The target is barstar, the barnase inhibitor.

Target sequence: MAVFYDYFSAPDDRAAASAFAEGPEDAGFDTVCVKAIDPAVLLSQAVALLVREPFSRVIEYPRFCDLVTSPEAENICVLTLPDEMRDALAAAPCERLAEICIPWAQAEEFHGATDPGSLADFLNELAAVAGRARPLAHRLYCRVLV

Starting minibinder: DKEKKKIFEKFRQAYKKLNPEYDEPNLIPTSEERREELEEEEDDKEEARWIIDFYKALYEYKKARA

Predicted structure:
Amino acid sequence: MAVFYDYFSAPDDRAAASAFAEGPEDAGFDTVCVKAIDPAVLLSQAVALLVREPFSRVIEYPRFCDLVTSPEAENICVLTLPDEMRDALAAAPCERLAEICIPWAQAEEFHGATDPGSLADFLNELAAVAGRARPLAHRLYCRVLV
Amino acid sequence: DKEKKKIFEKFRQAYKKLNPEYDEPNLIPTSEERREELEEEEDDKEEARWIIDFYKALYEYKKARA
Repeated sequence: MAVFYDYFSAPDDRAAASAFAEGPEDAGFDTVCVKAIDPAVLLSQAVALLVREPFSRVIEYPRFCDLVTSPEAENICVLTLPDEMRDALAAAPCERLAEICIPWAQAEEFHGATDPGSLADFLNELAAVAGRARPLAHRLYCRVLV
Repeated sequence: DKEKKKIFEKFRQAYKKLNPEYDEPNLIPTSEERREELEEEEDDKEEARWIIDFYKALYEYKKARA
């Protein structure tokens, strides 16, 4: 069974919440779908490396994984991501994204199975989404489908 | 906040116990590959439910402090 994480940009929480059932890519949002990279515990570690702050600070950012869809749903949720994450990803040079993937791939949650190149491919695509979102004042979100 | 850190620590411990589902070679599926995998899903739905439960727990934590 795979857990899908759709990282996407949207103009606001209501627009993001509308992607709940269909998914943001099919709903026409700027989207990167990835398997196994959870926003709260894995993307947050990458951002911590990127901004050179501890993980414990990243999880305190405003809008960190706030639920914008019903808490009663059993297998889908749509979450906010902090603007600090969008901005850090949008501003990062490609070389910096590749550089942090080396220690990021060592996160215990990856079980040594994920190579830094694959992680860099994901971060480069997510950074492109963030870069397109920032001048539009769009925010980042993540849809979790289990 | 100490309570928030406890919620995250429980999730990280559970997440570390998840094994083969998170070592797949293709991290970034195409839309077609995603549809095909969702249609073939079966065994581990219950094992992944705790991910949704974590985000519910975080929601309740934040609501209590709003």

All structures and outcomes here are computed predictions rather than measurements, and real binding may differ.

## Design 1: Y22F+K45R

The binder's loop residue Y22 rests against target A36, while K45, in helix 3, has no stable partner. Y22F+K45R in the binder leaves predicted binding about as it is, and the starting design stays.

F22 still meets target A36, so the hydroxyl seems dispensable. R45 lies against target V146 and hydrogen-bonds to its backbone, without evident benefit.

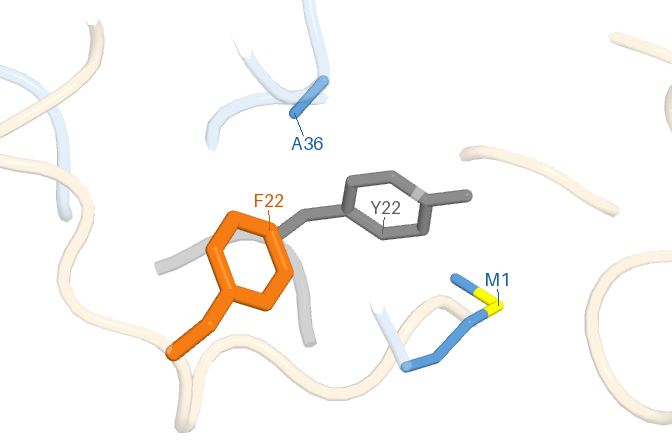
Y22F near target M1 and A36, with the old binder laid onto the new pose (old side chain gray, new one orange, target residues blue). These views use one predicted model apiece and draw its polar contacts as dashes; only those that persist from model to model count as bonds in the text.

## Design 2: K4H+F11W+R12H+N26W

In binder helix 1, K4 and R12 form salt bridges to target E60 and E109, and F11 covers target D38 and V41. Loop residue N26 grazes target K35. Once these swaps are made, the modelled interaction is undermined, and they are dropped.

Neither histidine keeps its salt bridge, although H12 hydrogen-bonds to target E109. W11 keeps the same partners, and W26 reaches target K35 and T114. Histidine is mostly uncharged, so it may suit these glutamates less well.

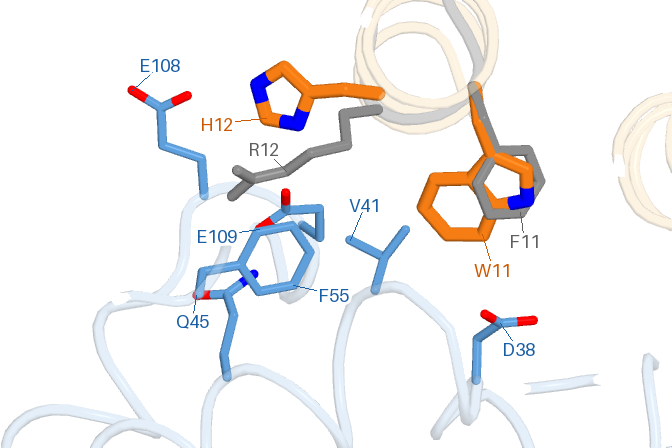
R12H and F11W with target D38, V41, E108 and E109.

## Design 3: Y15F+Y22F+R34L

Binder Y15, in helix 1, hydrogen-bonds to the backbone of target A36 and sits among D38, V41, L42 and E109. Binder Y22 also touches A36, and R34, in helix 2, pairs with target D6 beside F4 and C33. Introduced into the starting design, these swaps produce a loss in predicted binding and are not kept.

F15 loses the hydrogen bond but keeps its packing, and F22 adds target L42, E109 and F110. L34 retains only target F4. The missing salt bridge is a plausible cost, though no swap is isolated.

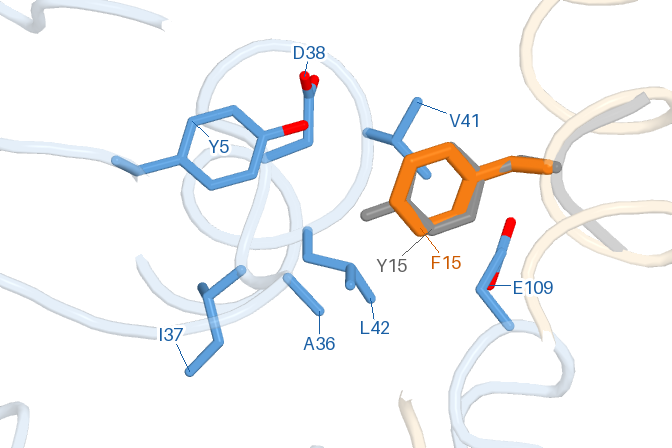
Y15F among target A36, D38, V41, L42 and E109.

## Design 4: K4R+R12Y+R34F+Y55K

Binder K4, R12 and R34 pair with target E60, E109 and D6. Y55, in binder helix 3, hydrogen-bonds to target D38 and nestles against A40, C65, C77 and L79. The combined substitution sharply reduces predicted affinity and is discarded.

The binder cannot be placed reliably, so its new contacts are unknown. Removing charge pairs while putting a lysine into a largely nonpolar site could account for the loss.

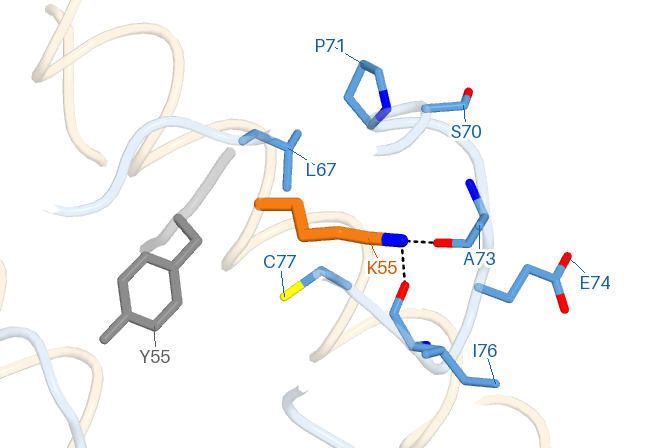
Y55K with target L67, P71, E74 and C77.

## Design 5: N19S+Y22F+E41N

N19, in binder helix 1, only brushes target H111. In the loops, Y22 touches target A36, and E41 rests on target A2 and hydrogen-bonds to its backbone. The binder carrying these swaps is predicted to outperform the start, and becomes the best design so far.

F22 spreads across target A36, L42 and F110, S19 stays marginal, and N41 keeps the backbone bond. Fuller nonpolar packing may help, but Y22F also appears in designs 1 and 3, so it cannot take the credit alone.

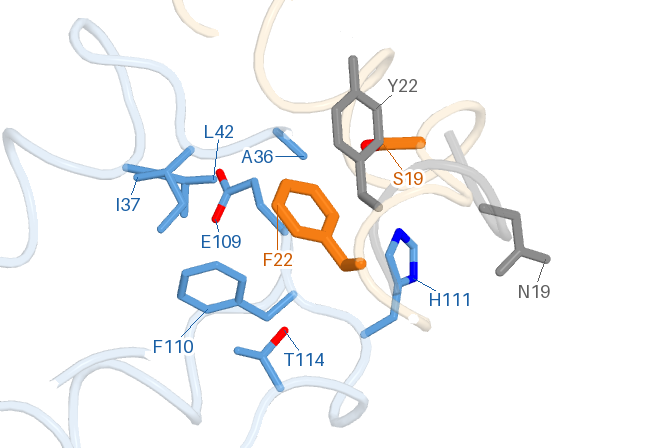
Y22F and N19S with target A36, L42, F110 and H111.

## Design 6: F8L+N26D+I52H

F8, in binder helix 1, fills a patch formed by target A40, V41, F55, I59 and F64. Binder N26 skims target K35, and I52, in helix 3, lies along target E74, N75, I76 and V146. F8L+N26D+I52H greatly weakens predicted binding and is set aside.

L8 reaches only target A40 and I59. H52 hydrogen-bonds to the target backbone at P71 and A73, and D26 makes a backbone bond to target K35. These polar links probably cannot make up for lost hydrophobic packing.

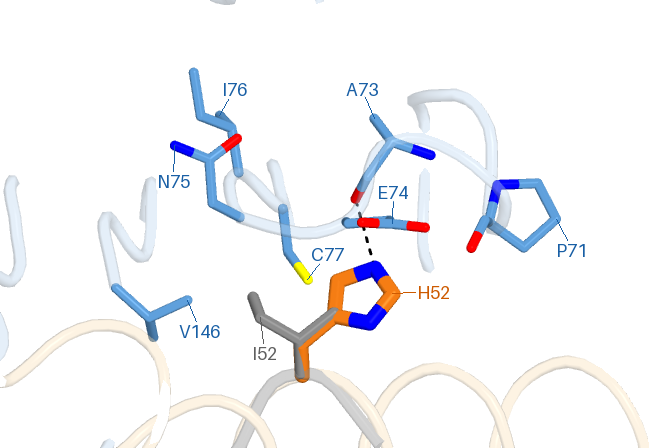
I52H near target P71, A73, E74 and C77.

## Design 7: K16R+E37P+R49I+I51V

Binder K16, E37 and R49, one in each helix, form salt bridges to target E108, K35 and E74, while binder I51 touches target V3. Once the swaps are made, the computed interaction is severely undermined, and none is retained.

R16 adds a salt bridge to target E109, but P37 has no lasting contact, and I49 and V51 hardly reach the target. Proline may disturb helix 2, since neighboring L38 also lets go of target F4 and L145.

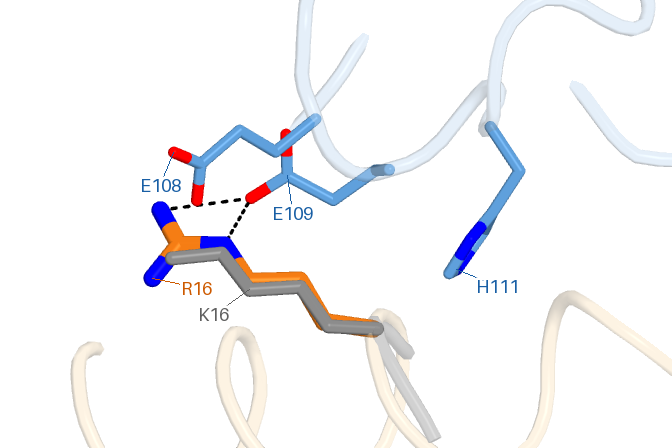
K16R beside target E108, E109 and H111.

## Design 8: F11M+F22Y+E24L+R34I

Binder F11 covers target D38 and V41, and F22 covers target A36, L42 and F110. Loop residue E24 has no steady partner, and R34 pairs with target D6. Introduced into the best design so far, these swaps lower expected binding and are left behind.

M11 keeps only target V41, Y22 only target A36, and I34 only target F4. L24 finds target F110 and A113, but that apparently does not offset the lost packing and salt bridge.

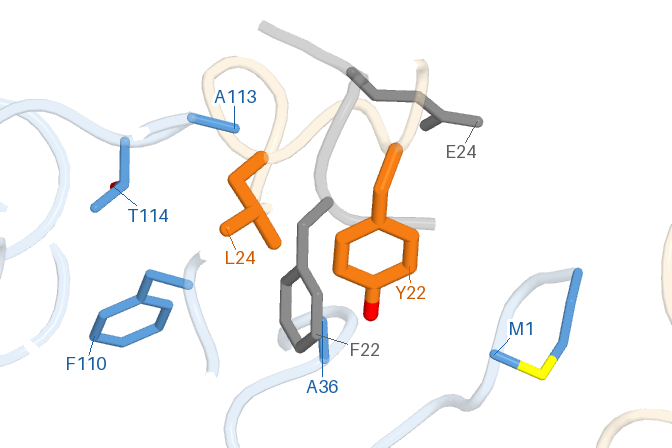
F22Y and E24L near target A36, F110 and A113, with the old binder laid onto the new pose.

## Design 9: K4R+N41D+A48L

Binder K4 pairs with target E60, N41 bonds to the backbone of target A2, and A48, in helix 3, touches target V146. The substitution reduces predicted affinity and is not carried forward.

L48 adds target M1 and V3. R4 bonds to the target backbone at I59 and F64 but gives up the salt bridge, and D41 disengages. Binder helix 2 also loses contacts with target F4 and K35, so the losses may outweigh the new packing.

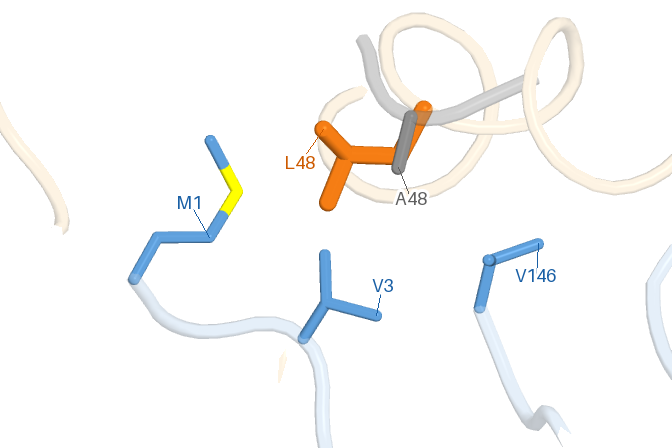
A48L with target M1, V3 and V146.

## Design 10: P20K+R49L

P20, at the end of binder helix 1, scarcely meets target M1. Binder R49 holds target E74 through a salt bridge and a hydrogen bond to its backbone. The binder carrying P20K+R49L is predicted to bind better than the best design so far, and replaces it.

K20 lies against target H111 and bonds to it through its own backbone. L49 settles on target N75 and V146, suggesting that nonpolar packing can replace this salt bridge if the side chain fits, as I49 in design 7 apparently does not. Either swap could drive the gain.

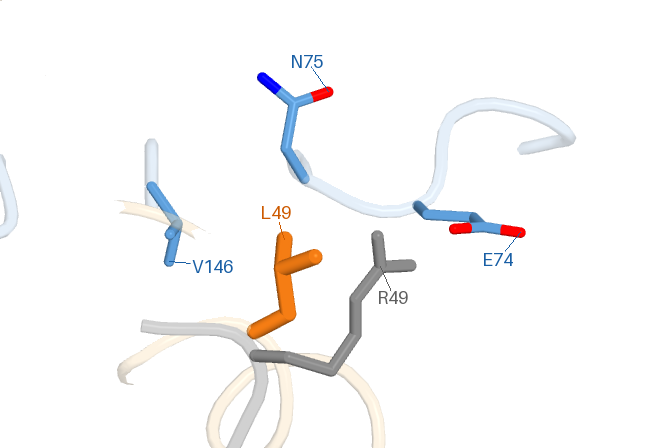
R49L with target E74, N75 and V146.

## Design 11: S19T+N41Y+K62N

Binder S19 now hydrogen-bonds to target E109 and H111, and N41 has no stable contact. K62, in helix 3, pairs with target D66 and bonds to the backbone of target F64. These swaps leave modelled binding essentially unchanged and are not adopted.

T19 keeps the serine's bonds, Y41 meets target M1 and A2, and N62 nearly loses target D66. The gain and loss may cancel, or both may be minor.

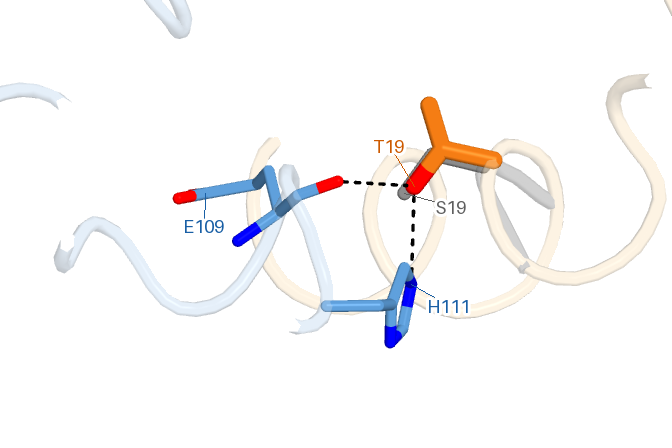
S19T beside target E109 and H111.

## Design 12: L27Y+E37P+L38F+N41D

Binder loop residue L27 touches target S118 and L119 and shares a backbone bond with target K35. In helix 2, E37 pairs with that lysine and L38 covers target F4 and L145. Binder N41 is unengaged. With these swaps made, the predicted interaction weakens, and the best design so far stands.

Y27 keeps the backbone bond but leaves target S118 and L119, perhaps because its hydroxyl fits poorly there. P37 loses the salt bridge, and F38 shifts to the target's termini. Any of these could contribute.

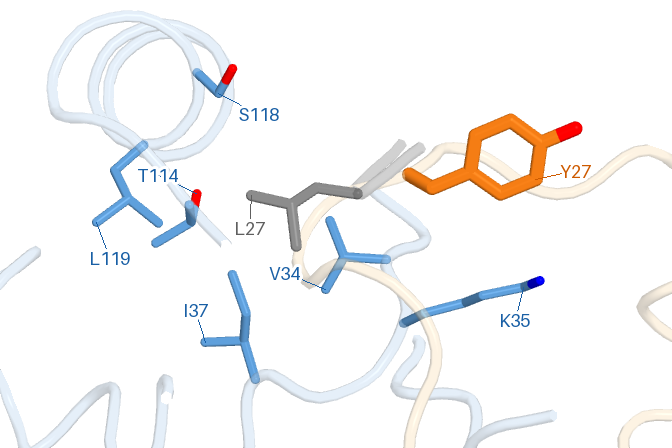
L27Y near target K35, S118 and L119.

## Design 13: F11D+L27E

Binder F11 covers target D38, A40 and V41, while L27 leans on target S118 and L119. Introduced into the best design so far, F11D+L27E produces a large loss in computed binding and is rejected.

D11 puts a negative charge beside target D38, and E27 retains only its backbone bond to target K35. Repulsion and lost nonpolar packing are the likely causes.

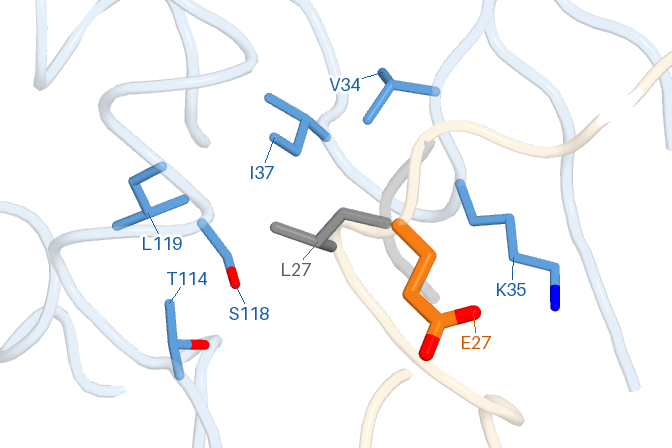
L27E near target V34, K35, S118 and L119.

## Design 14: D44T+Y55F

In binder helix 3, D44 touches target M1, and Y55 hydrogen-bonds to target D38 from its site among A40, C65, C77 and L79. The substitution greatly reduces expected affinity and is dropped.

F55 occupies much the same site but cannot bond to target D38, while T44 makes only glancing contact with target M1. The hydroxyl probably matters as a partner for that carboxylate, although D44T may share the blame.

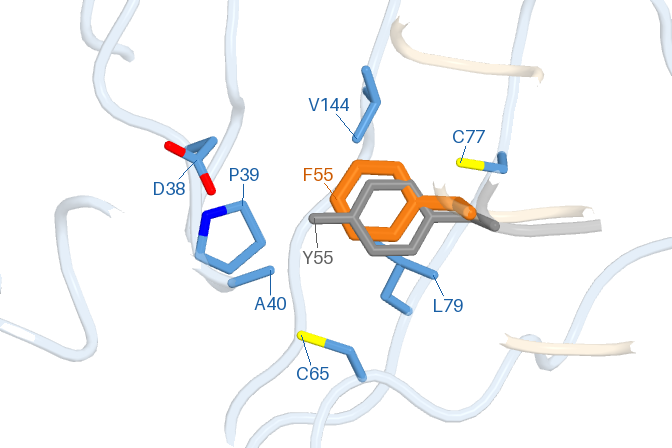
Y55F among target D38, A40, C65, C77 and L79.

## Design 15: Y15T+D23N+N41F

Binder Y15 bonds to the backbone of target A36 and lies against D38, V41 and E109. In the binder's loops, D23 hydrogen-bonds to target M1, and N41 is free. The binder carrying these swaps falls far below the best design so far in predicted binding, and is not kept.

T15 reaches only target E109, N23 loses target M1, and F41 touches target V146. Threonine is probably too small to replace the ring, and the lost loop bonds may add to the cost.

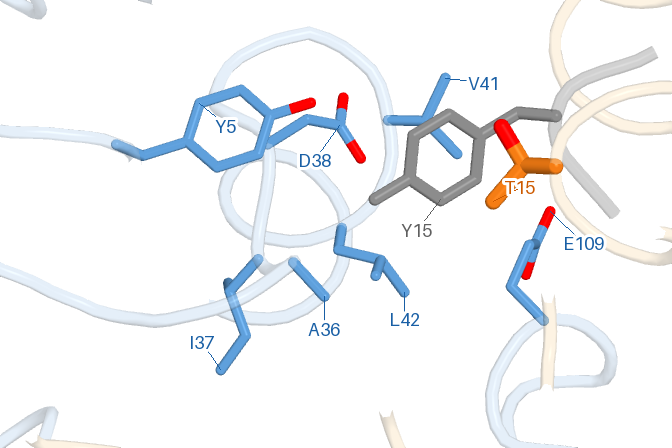
Y15T with target A36, D38, V41 and E109.

## Design 16: Y15E+D23E+I52L+Y59F

Binder Y15 again lies between target D38 and E109, with D23 bonded to target M1. In helix 3, I52 spans target E74 to C77, V144 and V146, and Y59 touches target L67. These swaps markedly weaken predicted binding and are discarded.

E15 sits near both target carboxylates, which likely repel it. E23 loses target M1, and L52 keeps only target N75, V144 and V146. F59 retains target L67 and adds P71, making it a less likely cause.

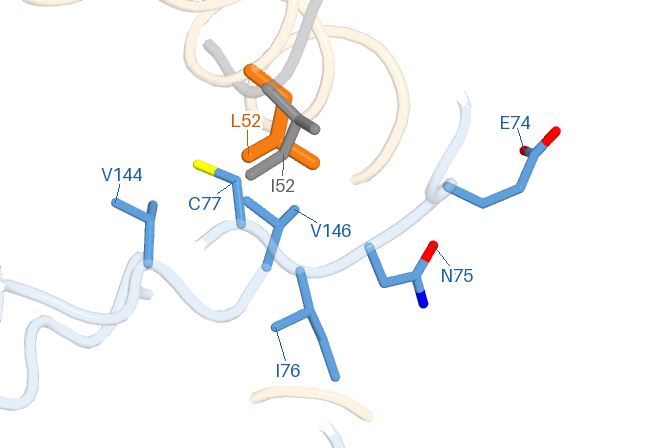
I52L with target E74, N75, I76, V144 and V146.

## Design 17: Y15F+E24F+L27F+S31K

Binder Y15 bonds to the backbone of target A36, E24 grazes target A113 and T114, and L27 rests on target S118 and L119. S31, in helix 2, has no steady partner. Once these swaps are made, the modelled interaction is strengthened, and all are kept.

F24 covers target A36, L42, E109, F110 and A113. F27 fits among target V34, I37, T114, S118, L119 and F122 while keeping its backbone bond. F15 stays packed without its hydrogen bond, and K31 only skims target E25. Burial of the loop's new rings is the likeliest explanation, though neither is tested alone.

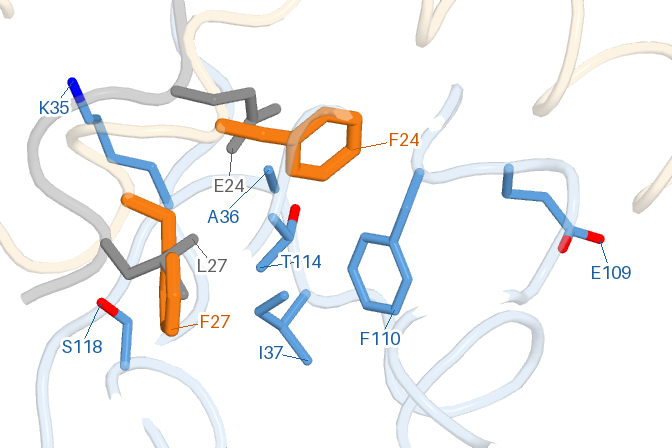
L27F and E24F with target K35, A36, I37, F110 and S118.

## What the predictions favor

Design 17 is the best overall and is predicted to bind far better than the start, with a confidently modelled interface. It carries Y15F+N19S+P20K+Y22F+E24F+L27F+S31K+E41N+R49L.

Final sequence: DKEKKKIFEKFRQAFKKLSKEFDFPNFIPTKEERREELEENEDDKEEALWIIDFYKALYEYKKARA

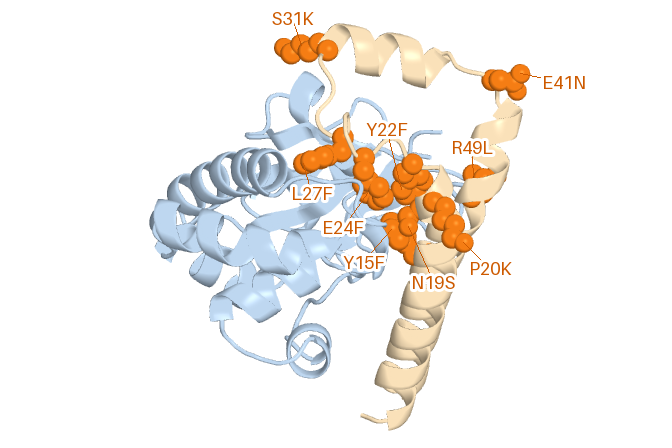
The final complex, with the target pale blue, the binder pale orange and side chains that differ from the start as orange spheres.

Because the swaps come in groups, the preferences at each position are inferences. The predictions favor aromatic rings at binder positions 8, 11 and 15, over the target surface around A40 and V41, and phenylalanines at loop positions 22, 24 and 27. In helix 3 they favor leucine at 49, isoleucine at 52, and tyrosine at 55 with its hydroxyl bonded to target D38. Around this core, they favor keeping binder K4, R12, R34 and E37 opposite target E60, E109, D6 and K35.

They disfavor acidic residues at binder positions 11, 15 and 27, smaller side chains at 8 and 15, proline at 37, and loss of the tyrosine at 55.